# Swapping nanobody side chains against a ribonuclease P protein

A proline lodged in a helix is the most distinctive residue of this site on the ribonuclease P protein component from Mycoplasmatota. Its ring leaves the backbone without an NH to donate and presents a small nonpolar surface. The site also includes leucines, glutamates, lysines and several amide side chains.

Target: MNKRYRLKRNEEIARIVRGRKRVSSPSFTLYYQKNNLKTNLYAISVGKKYGSAVERNYAKRVVREIMRPLLDVLPHVSVLIVVKEGSKTLKFLQLKEELTQLINQINQKINIEEN

Starting nanobody: EVQLQASGGGLVQAGGSLRLSCAASRSISSFEFMGWYRQAPGKQRELVASIASSGRIIYPDSVKGRFAISRDNAENTVYLQMNSLKPEDTAVYYCNTFTRSIRSFWGQGTQVTVSS

Backbone model:
Amino acid sequence: MNKRYRLKRNEEIARIVRGRKRVSSPSFTLYYQKNNLKTNLYAISVGKKYGSAVERNYAKRVVREIMRPLLDVLPHVSVLIVVKEGSKTLKFLQLKEELTQLINQINQKINIEEN
Amino acid sequence: EVQLQASGGGLVQAGGSLRLSCAASRSISSFEFMGWYRQAPGKQRELVASIASSGRIIYPDSVKGRFAISRDNAENTVYLQMNSLKPEDTAVYYCNTFTRSIRSFWGQGTQVTVSS
């Protein structure tokens, strides 16, 4: 159970979105902000328009599985992952490739800001 | 250790074309993906094109339909064909790879300047 990586506070989530730092693909939008913690935090948002509760929970499980190894490479950021309707037409490998590329973009953007 | 060598930049008139090349020191079929990023003065580095080991390609909307990424596994080289160039495409273009060991490597940039 990875509760230590969960971004839980609605105020913190809203602050990340208002910060306007984001990367996007057909299946996902990731809002991010560097944090001053010793760990990465993330939350997954799947809107009601996406589908049924079963479909939304499945999407969250897929994203959690993909994110598990990627948390090791992030440089202490808080990330809100918004799952878009485009993800419904893609298989696990395609979703993994897309999300991994977005994480690489965040990694690059954070490293440039620190330098 | 991965070394990337980017080339093909230059000065071109708006509406023109350029082709960038990125040669890798290792087999590119073993990478998770390769891609091109660009950075204009005072702006953040942004993705321009990405090609995954599966062949799946991603473009941002700003270049979609104008730029084409391709690869040649035999030459360990990835290409970016840039057509219908605009002054806002002016930037330093960087080649990047993300390996299956979850490491990112960068080449030196190549300057692309599009005059109006």
């Amino acid at each position: 159970m990875n509760k230590r990586y969960r971004l839980k506070r609605n105020e913190e989530i809203a602050r990340i979105v208002r910060g306007r730092k984001r990367v996007s693909s057909p299946s996902f939008t990731l809002y991010y902000q560097k944090n001053n913690l010793k760990t990465n935090l993330y939350a997954i948002s799947v809107g009601k328009k996406y589908g049924s509760a079963v479909e939304r929970n499945y999407a969250k499980r897929v994203v959690r599985e993909i994110m598990r190894p990627l948390l090791d490479v992030l440089p202490h950021v808080s990330v809100l992952i918004v799952v878009k309707e485009g993800s419904k037409t893609l298989k696990f490998l395609q979703l993994k490739e897309e999300l991994t590329q977005l994480i690489n973009q965040i990694n690059q953007k954070i490293n440039i800001e620190e330098n | 250790e991965v070394q990337l060598q980017a080339s093909g930049g230059g000065l071109v008139q708006a509406g023109g074309s350029l082709r960038l090349s990125c040669a890798a020191s290792r087999s590119i079929s073993s990478f998770e993906f390769m891609g091109w990023y660009r950075q204009a003065p005072g702006k953040q580095r942004e993705l321009v094109a990405s090609i995954a080991s599966s062949g799946r390609i991603i473009y941002p909307d700003s270049v979609k339909g104008r730029f084409a990424i391709s690869r040649d596994n035999a030459e360990n080289t990835v290409y970016l064909q840039m057509n219908s160039l605009k002054p806002e495409d002016t930037a330093v273009y960087y080649c990047n790879t993300f390996t299956r060991s979850i490491r990112s490597f960068w080449g030196q940039g190549t300057q692309v300047t599009v005059s109006s």

Every structure here, and every verdict on binding, comes from computation rather than experiment. Each variant is made from the best design so far, the incumbent, and compared with it. Swaps are always in the binder, and numbering runs sequentially along each chain, with no antibody scheme.

## 1. F33H+S50R

This pair comes out behind the starting design in the prediction. It puts a polar ring in place of a CDR1 phenylalanine and a long, charged arginine in place of a CDR2 serine. Neither design docks convincingly, so contacts cannot explain the loss.

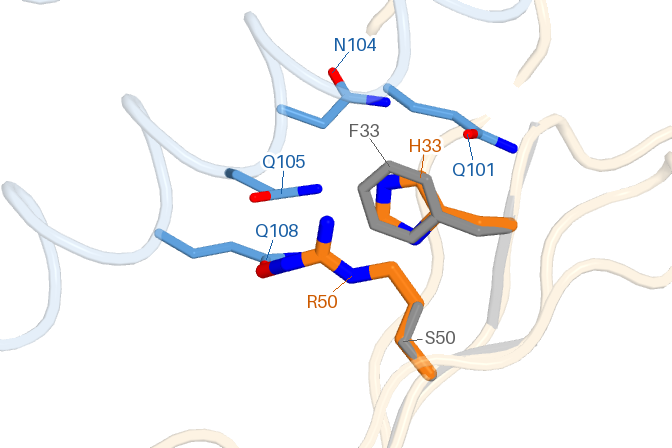
F33H+S50R near target Q101, N104, Q105 and Q108, with the old binder overlaid on the new pose, old side chains gray, new ones orange and target residues blue. Dashes in these pictures mark polar contacts in a single prediction; the text counts only contacts that most of the models share.

## 2. A52Y+S104Q

With A52Y+S104Q, the nanobody is less likely to bind, by the model. Both swaps enlarge small residues, one in CDR2 and one in CDR3. Crowding is conceivable, but there is no dependable pose to check it against.

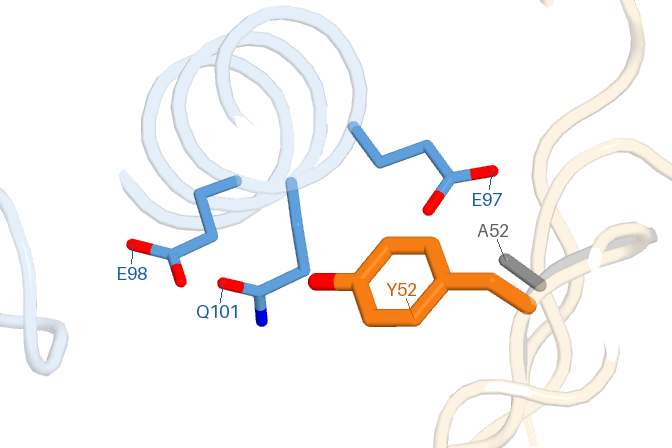
A52Y beside target E97, E98 and Q101.

## 3. S54Y

S54Y falls behind in the prediction. Tyrosine keeps a hydroxyl at this CDR2 position but moves it to the far end of a bulky ring. The binder's placement stays uncertain, so the cause is unclear.

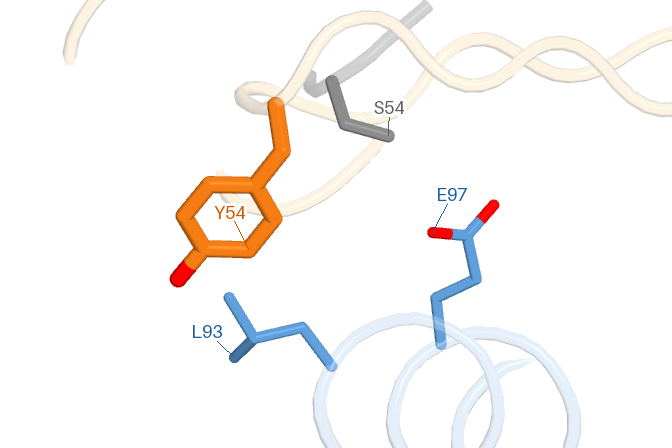
S54Y with target L93 and E97.

## 4. S54G+F98Y

The model makes this variant less likely to bind. Glycine removes a CDR2 side chain and loosens the backbone, while tyrosine adds a hydroxyl to a CDR3 ring. No reliable contacts are available for either.

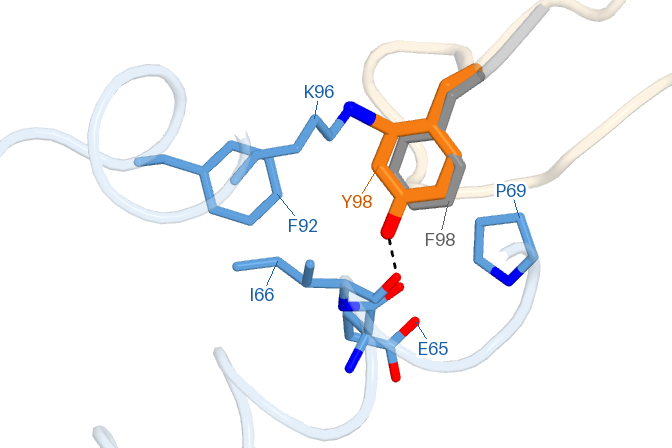
F98Y near target E65, I66, P69, F92 and K96, with the old binder overlaid on the new pose.

## 5. F33Y

On its own, F33Y comes out behind in the prediction. The only difference is a hydroxyl on the CDR1 ring, and without a settled pose its effect cannot be traced. The starting sequence is still the incumbent.

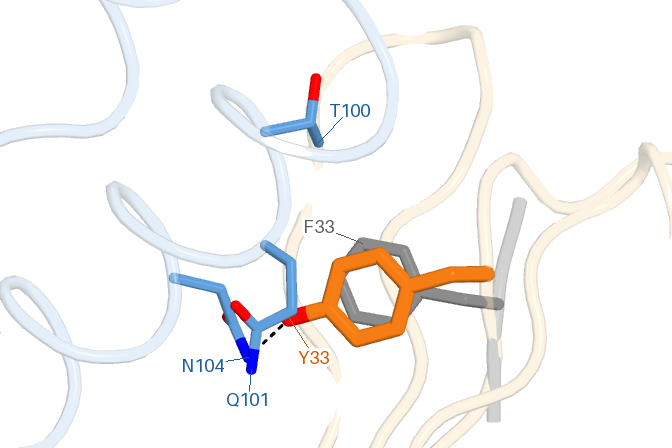
F33Y beside target T100, Q101 and N104.

## 6. R56Y+I102L

R56Y+I102L comes out far ahead in the prediction, and the complex now has a credible pose. In CDR2, binder Y56 lies against target E98 and hydrogen bonds to it. In CDR3, binder L102 rests on target P69 and V73.

Both pairings make chemical sense: tyrosine offers glutamate a flat surface and a donor, while leucine suits a nonpolar patch. The swaps arrive together, so neither gets sole credit. Both are carried forward.

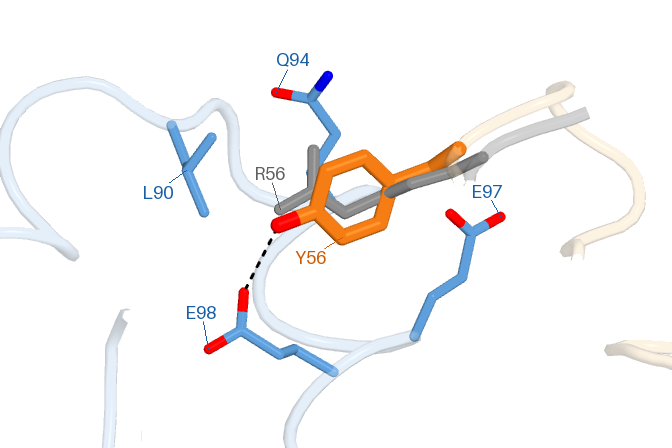
R56Y among target L90, Q94, E97 and E98.

## 7. F98D+S104Q

By the model, this CDR3 pair is far less likely to bind than the new incumbent. Binder F98 had been lying against target T100 and N104, with binder S104 hydrogen bonding to that same asparagine. The variant has no trustworthy pose. Putting a charge where a ring was packed could be costly, as could lengthening a hydrogen-bonding side chain.

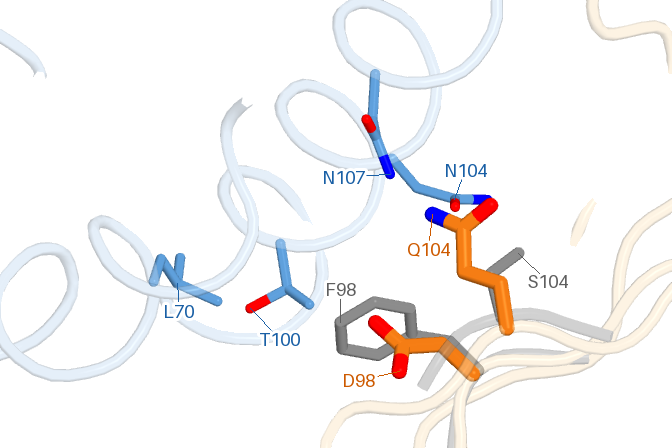
F98D+S104Q overlaid on the earlier design's pose, near target L70, T100, N104 and N107.

## 8. S50L+F98H

The prediction puts S50L+F98H far behind. In the incumbent, binder S50 touches target Q101 and makes a hydrogen bond that a leucine side chain cannot. Histidine, meanwhile, makes the ring facing target T100 and N104 more polar. The docking becomes uncertain again, and either swap could be responsible.

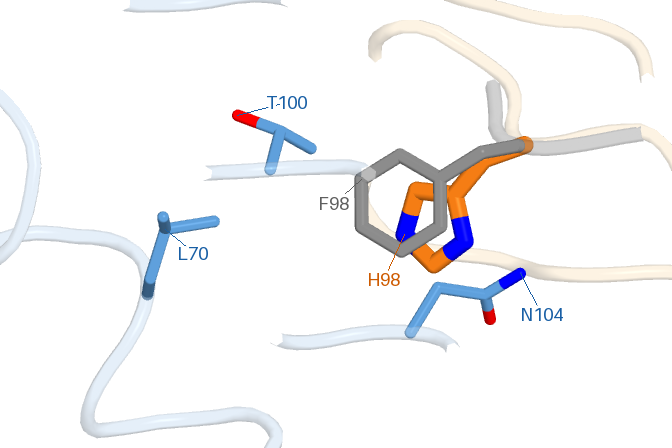
F98H overlaid on the earlier design's pose, with target L70, T100 and N104.

## 9. A52G

A52G is more likely to bind, by the model. The CDR2 alanine sat against target E97, whereas glycine only grazes it. Next door, binder S53 gains hydrogen bonds to E97 through both backbone and side chain.

The likely reading is that losing a methyl group gives the loop the room or flexibility to present its donors to the carboxylate. A swap can pay off through its neighbor. G52 joins the incumbent.

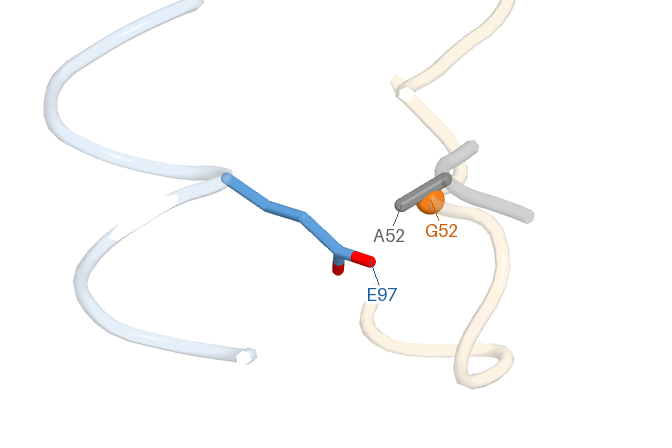
A52G next to target E97.

## 10. N96L+L102I

These two CDR3 swaps land far behind in the prediction. Binder N96 had a hydrogen bond to target N104, which leucine hardly reaches. Binder I102 keeps the contacts with target P69 and V73 and adds L70. The missing hydrogen bond is the more obvious suspect, though the return to isoleucine is not tested separately.

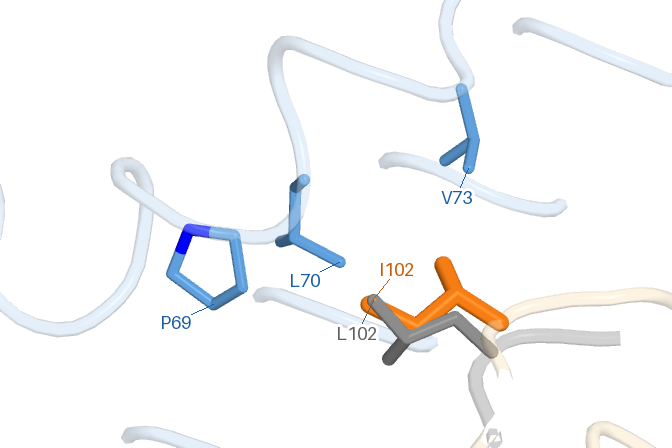
L102I against target P69, L70 and V73.

## 11. F33K+S50R

With F33K+S50R, binding is far less likely, by the model, and the pose changes. Binder F33 had covered target T100, Q101 and N104, with binder S50 bonded to Q101. Now the lysine touches target D72 and L74 and hydrogen bonds to their backbone. The arginine does likewise at target V73 and also bonds to N107.

Two long cations apparently fit the earlier arrangement poorly, and their new bonds do not make up for leaving it.

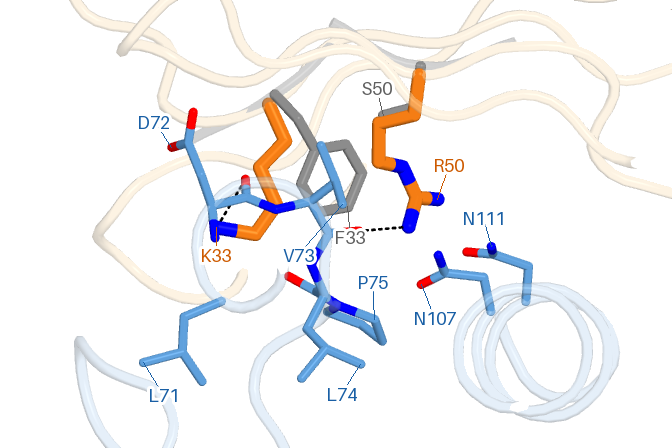
F33K+S50R near target D72, V73, L74 and N107, with the old binder overlaid on the new pose.

## 12. F33Y

Tried on the present incumbent, F33Y again comes out behind in the prediction. Tyrosine keeps the ring's contacts with target T100, Q101 and N104 and even adds a hydrogen bond to N104. The contacts therefore do not explain the loss. One possibility is that the hydroxyl intrudes on an asparagine that already has binder partners.

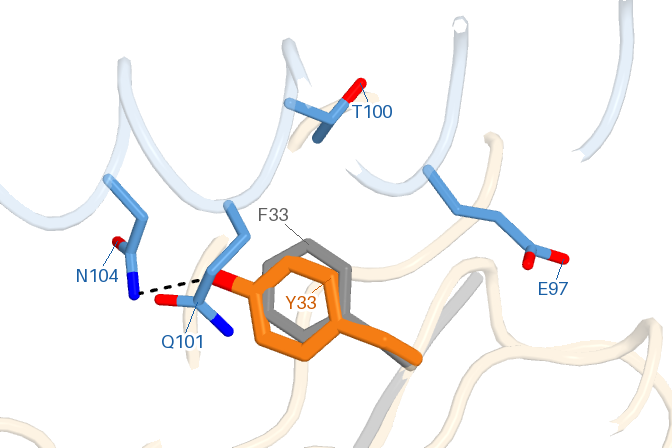
F33Y with target E97, T100, Q101 and N104.

## 13. G52L+Y56R

This CDR2 pair is less likely to bind, by the model. Binder L52 presses on target E97, and R56 forms a salt bridge with target E98, replacing tyrosine's hydrogen bond and its spread across L90, Q94 and E98.

Nearby, binder S53 loses its backbone bond to target E97, while binder S54 and I58 lose touch with target L93 and E98, respectively. New framework contacts, from Q44 to target E113 and R45 to target I112, do not compensate. A snug loop seems to be worth more here than one charge pair.

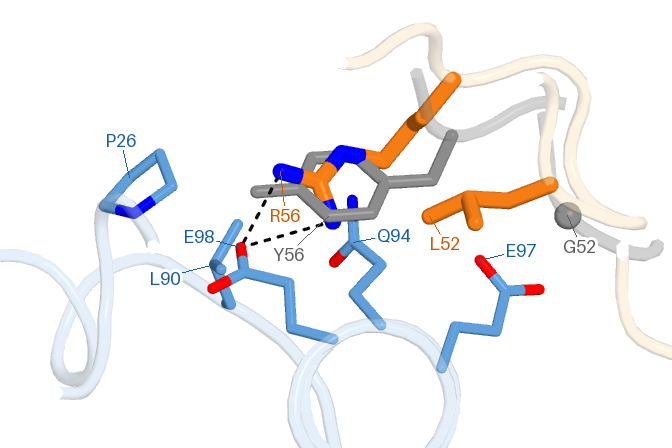
G52L+Y56R among target P26, L90, Q94, E97 and E98.

## 14. F98W+S104R

F98W+S104R trails far behind in the prediction. Tryptophan retains the contacts with target T100 and N104, reaches L70, V73 and I103, and hydrogen bonds to N104. Arginine gives up the serine's bond to target N104 and leans on N107. The wider reach does not explain the drop, which may reflect excess bulk in CDR3 or the lost serine bond.

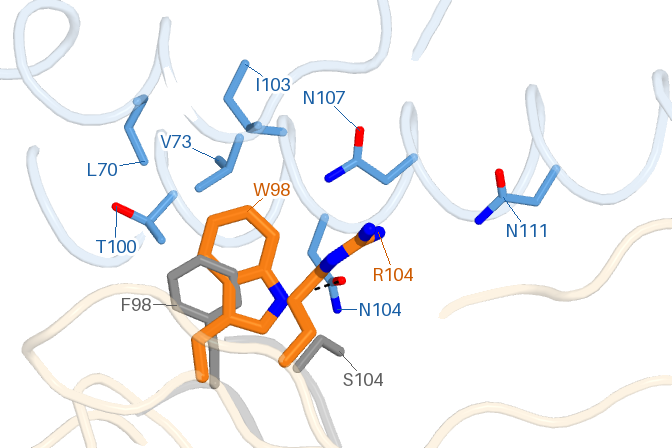
F98W+S104R with target L70, V73, T100, I103, N104 and N107.

## 15. E32L+F98V

The prediction puts E32L+F98V ahead. In CDR1, binder E32 surrenders a salt bridge with target K96, and leucine settles against target E97 and T100. In CDR3, valine keeps the contact with target N104 but loses T100.

Exposed salt bridges often contribute little because water competes for both charges, so nonpolar packing may be a good trade. The smaller valine may also ease the fit. Their effects cannot be separated, and both enter the incumbent.

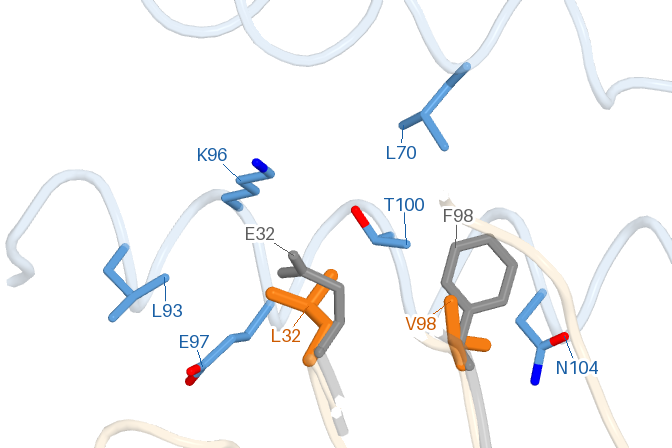
E32L+F98V near target K96, E97, T100 and N104.

## 16. F33L+G52Y

By the model, this variant is far less likely to bind. Before the swaps, binder F33 meets target T100 and Q101, and G52 just brushes target E97. Afterward there is no reliable pose. Tyrosine plausibly obstructs the approach of CDR2 to E97, consistent with the other large residues tried at 52, but F33L may contribute.

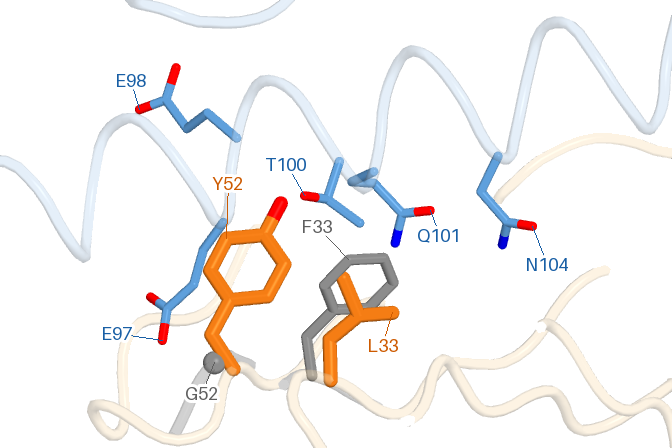
F33L+G52Y with target E97, E98, T100, Q101 and N104.

## 17. F33T+L102M

F33T+L102M comes out about level in the prediction. Threonine touches target E97 in place of T100 and Q101, while methionine holds target P69 and L70 and adds K96. Binder Y37 gains packing against target Q101, and binder V98 against T100.

The ring at 33 looks dispensable, although opposing effects of the two swaps could be cancelling. Neither is kept.

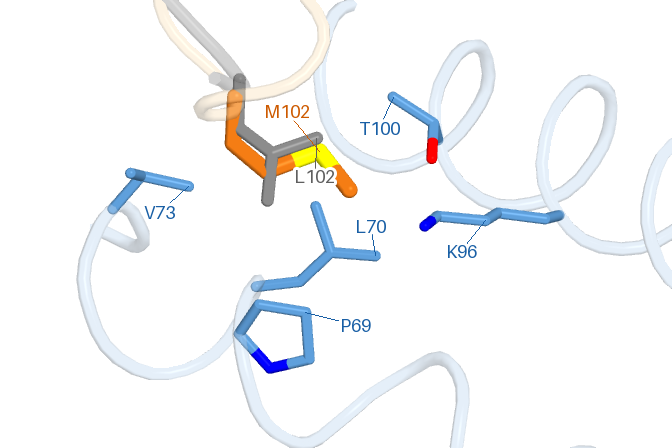
L102M beside target P69, L70, V73, K96 and T100.

## 18. S50T+N96Q

This pair ends up far behind in the prediction. Binder T50 touches target Q101 but lacks the serine's hydrogen bond, while binder Q96 still bonds to target N104. Elsewhere, binder Y37 loses its bond to target Q101, and binder R45 and V98 part from target Q108 and N104, respectively.

Each swap adds just one carbon. The spreading losses suggest that this polar network depends on exact spacing.

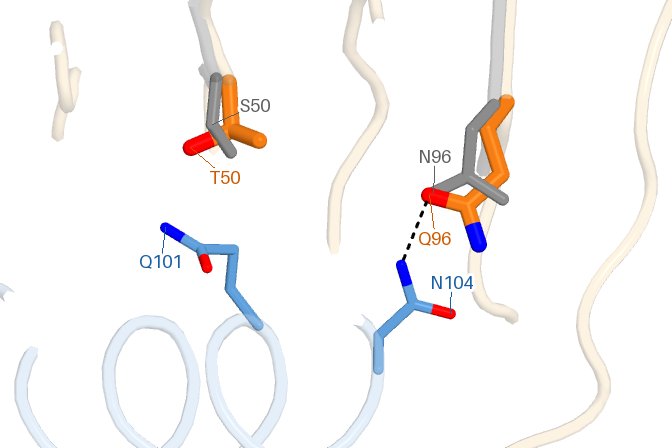
S50T+N96Q facing target Q101 and N104.

## 19. F33V

F33V is more likely to bind, by the model, and becomes the incumbent. Valine exchanges the ring's contacts with target T100 and Q101 for one with E97. Binder I58 now reaches target P26, and binder V98 reaches T100.

A compact, branched residue may let the surrounding surfaces close up. Threonine, which has a similar shape, also touches E97 in variant 17, but here the swap stands alone and can take the credit.

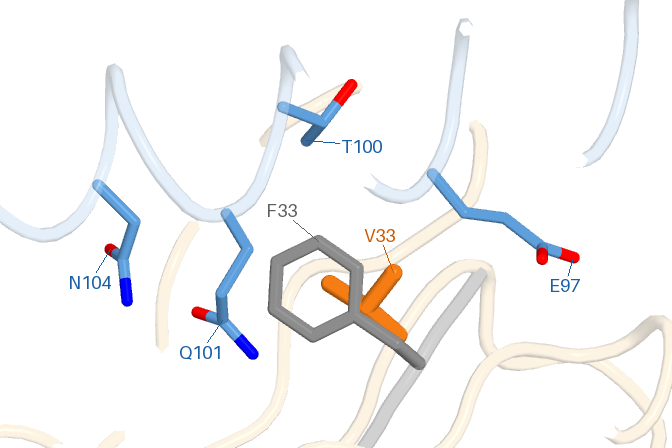
F33V near target E97, T100, Q101 and N104.

## What this target wants from a binder

The best design is variant 19, carrying E32L+F33V+A52G+R56Y+F98V+I102L. It comes out far ahead of the start in the prediction, with a confidently modelled interface.

Final nanobody: EVQLQASGGGLVQAGGSLRLSCAASRSISSFLVMGWYRQAPGKQRELVASIGSSGYIIYPDSVKGRFAISRDNAENTVYLQMNSLKPEDTAVYYCNTVTRSLRSFWGQGTQVTVSS

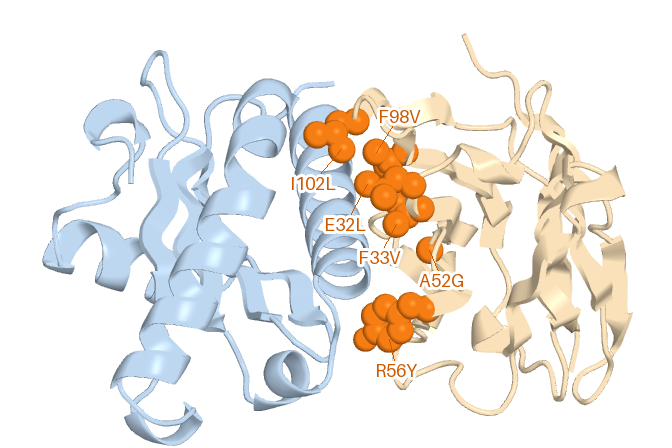
The whole final complex, with the target pale blue, the binder pale orange and side chains that differ from the start as orange spheres.

The predictions favor a CDR2 that fits closely around the target's helical glutamates. That means glycine at binder 52, with serines at 53 and 54 hydrogen bonding to target E97. Tyrosine at 56 covers target L90, Q94 and E98, supported by binder I58 on target P26 and E98.

At target Q101 and N104, they favor precisely sized polar partners: binder S50 for the glutamine, binder N96 and S104 for the asparagine, and framework Y37 for both. Framework Q44, R45, L47 and W106 extend the interface over target Q105, Q108 and K109.

Around that polar center, the model prefers modest aliphatic side chains: leucine at binder 32, valine at 33 and 98, and leucine at 102 against target P69 and L70. Of all the retained swaps, only A52G and F33V are tested alone, so the others are supported only as pairs.

The predictions argue against bulk at binder 52, tyrosine at 33, and larger replacements at 50, 96 and 104, although much of that evidence also comes from pairs. An added hydrogen bond or salt bridge is not enough to make a swap worthwhile, so check what happens to its neighbors' contacts too.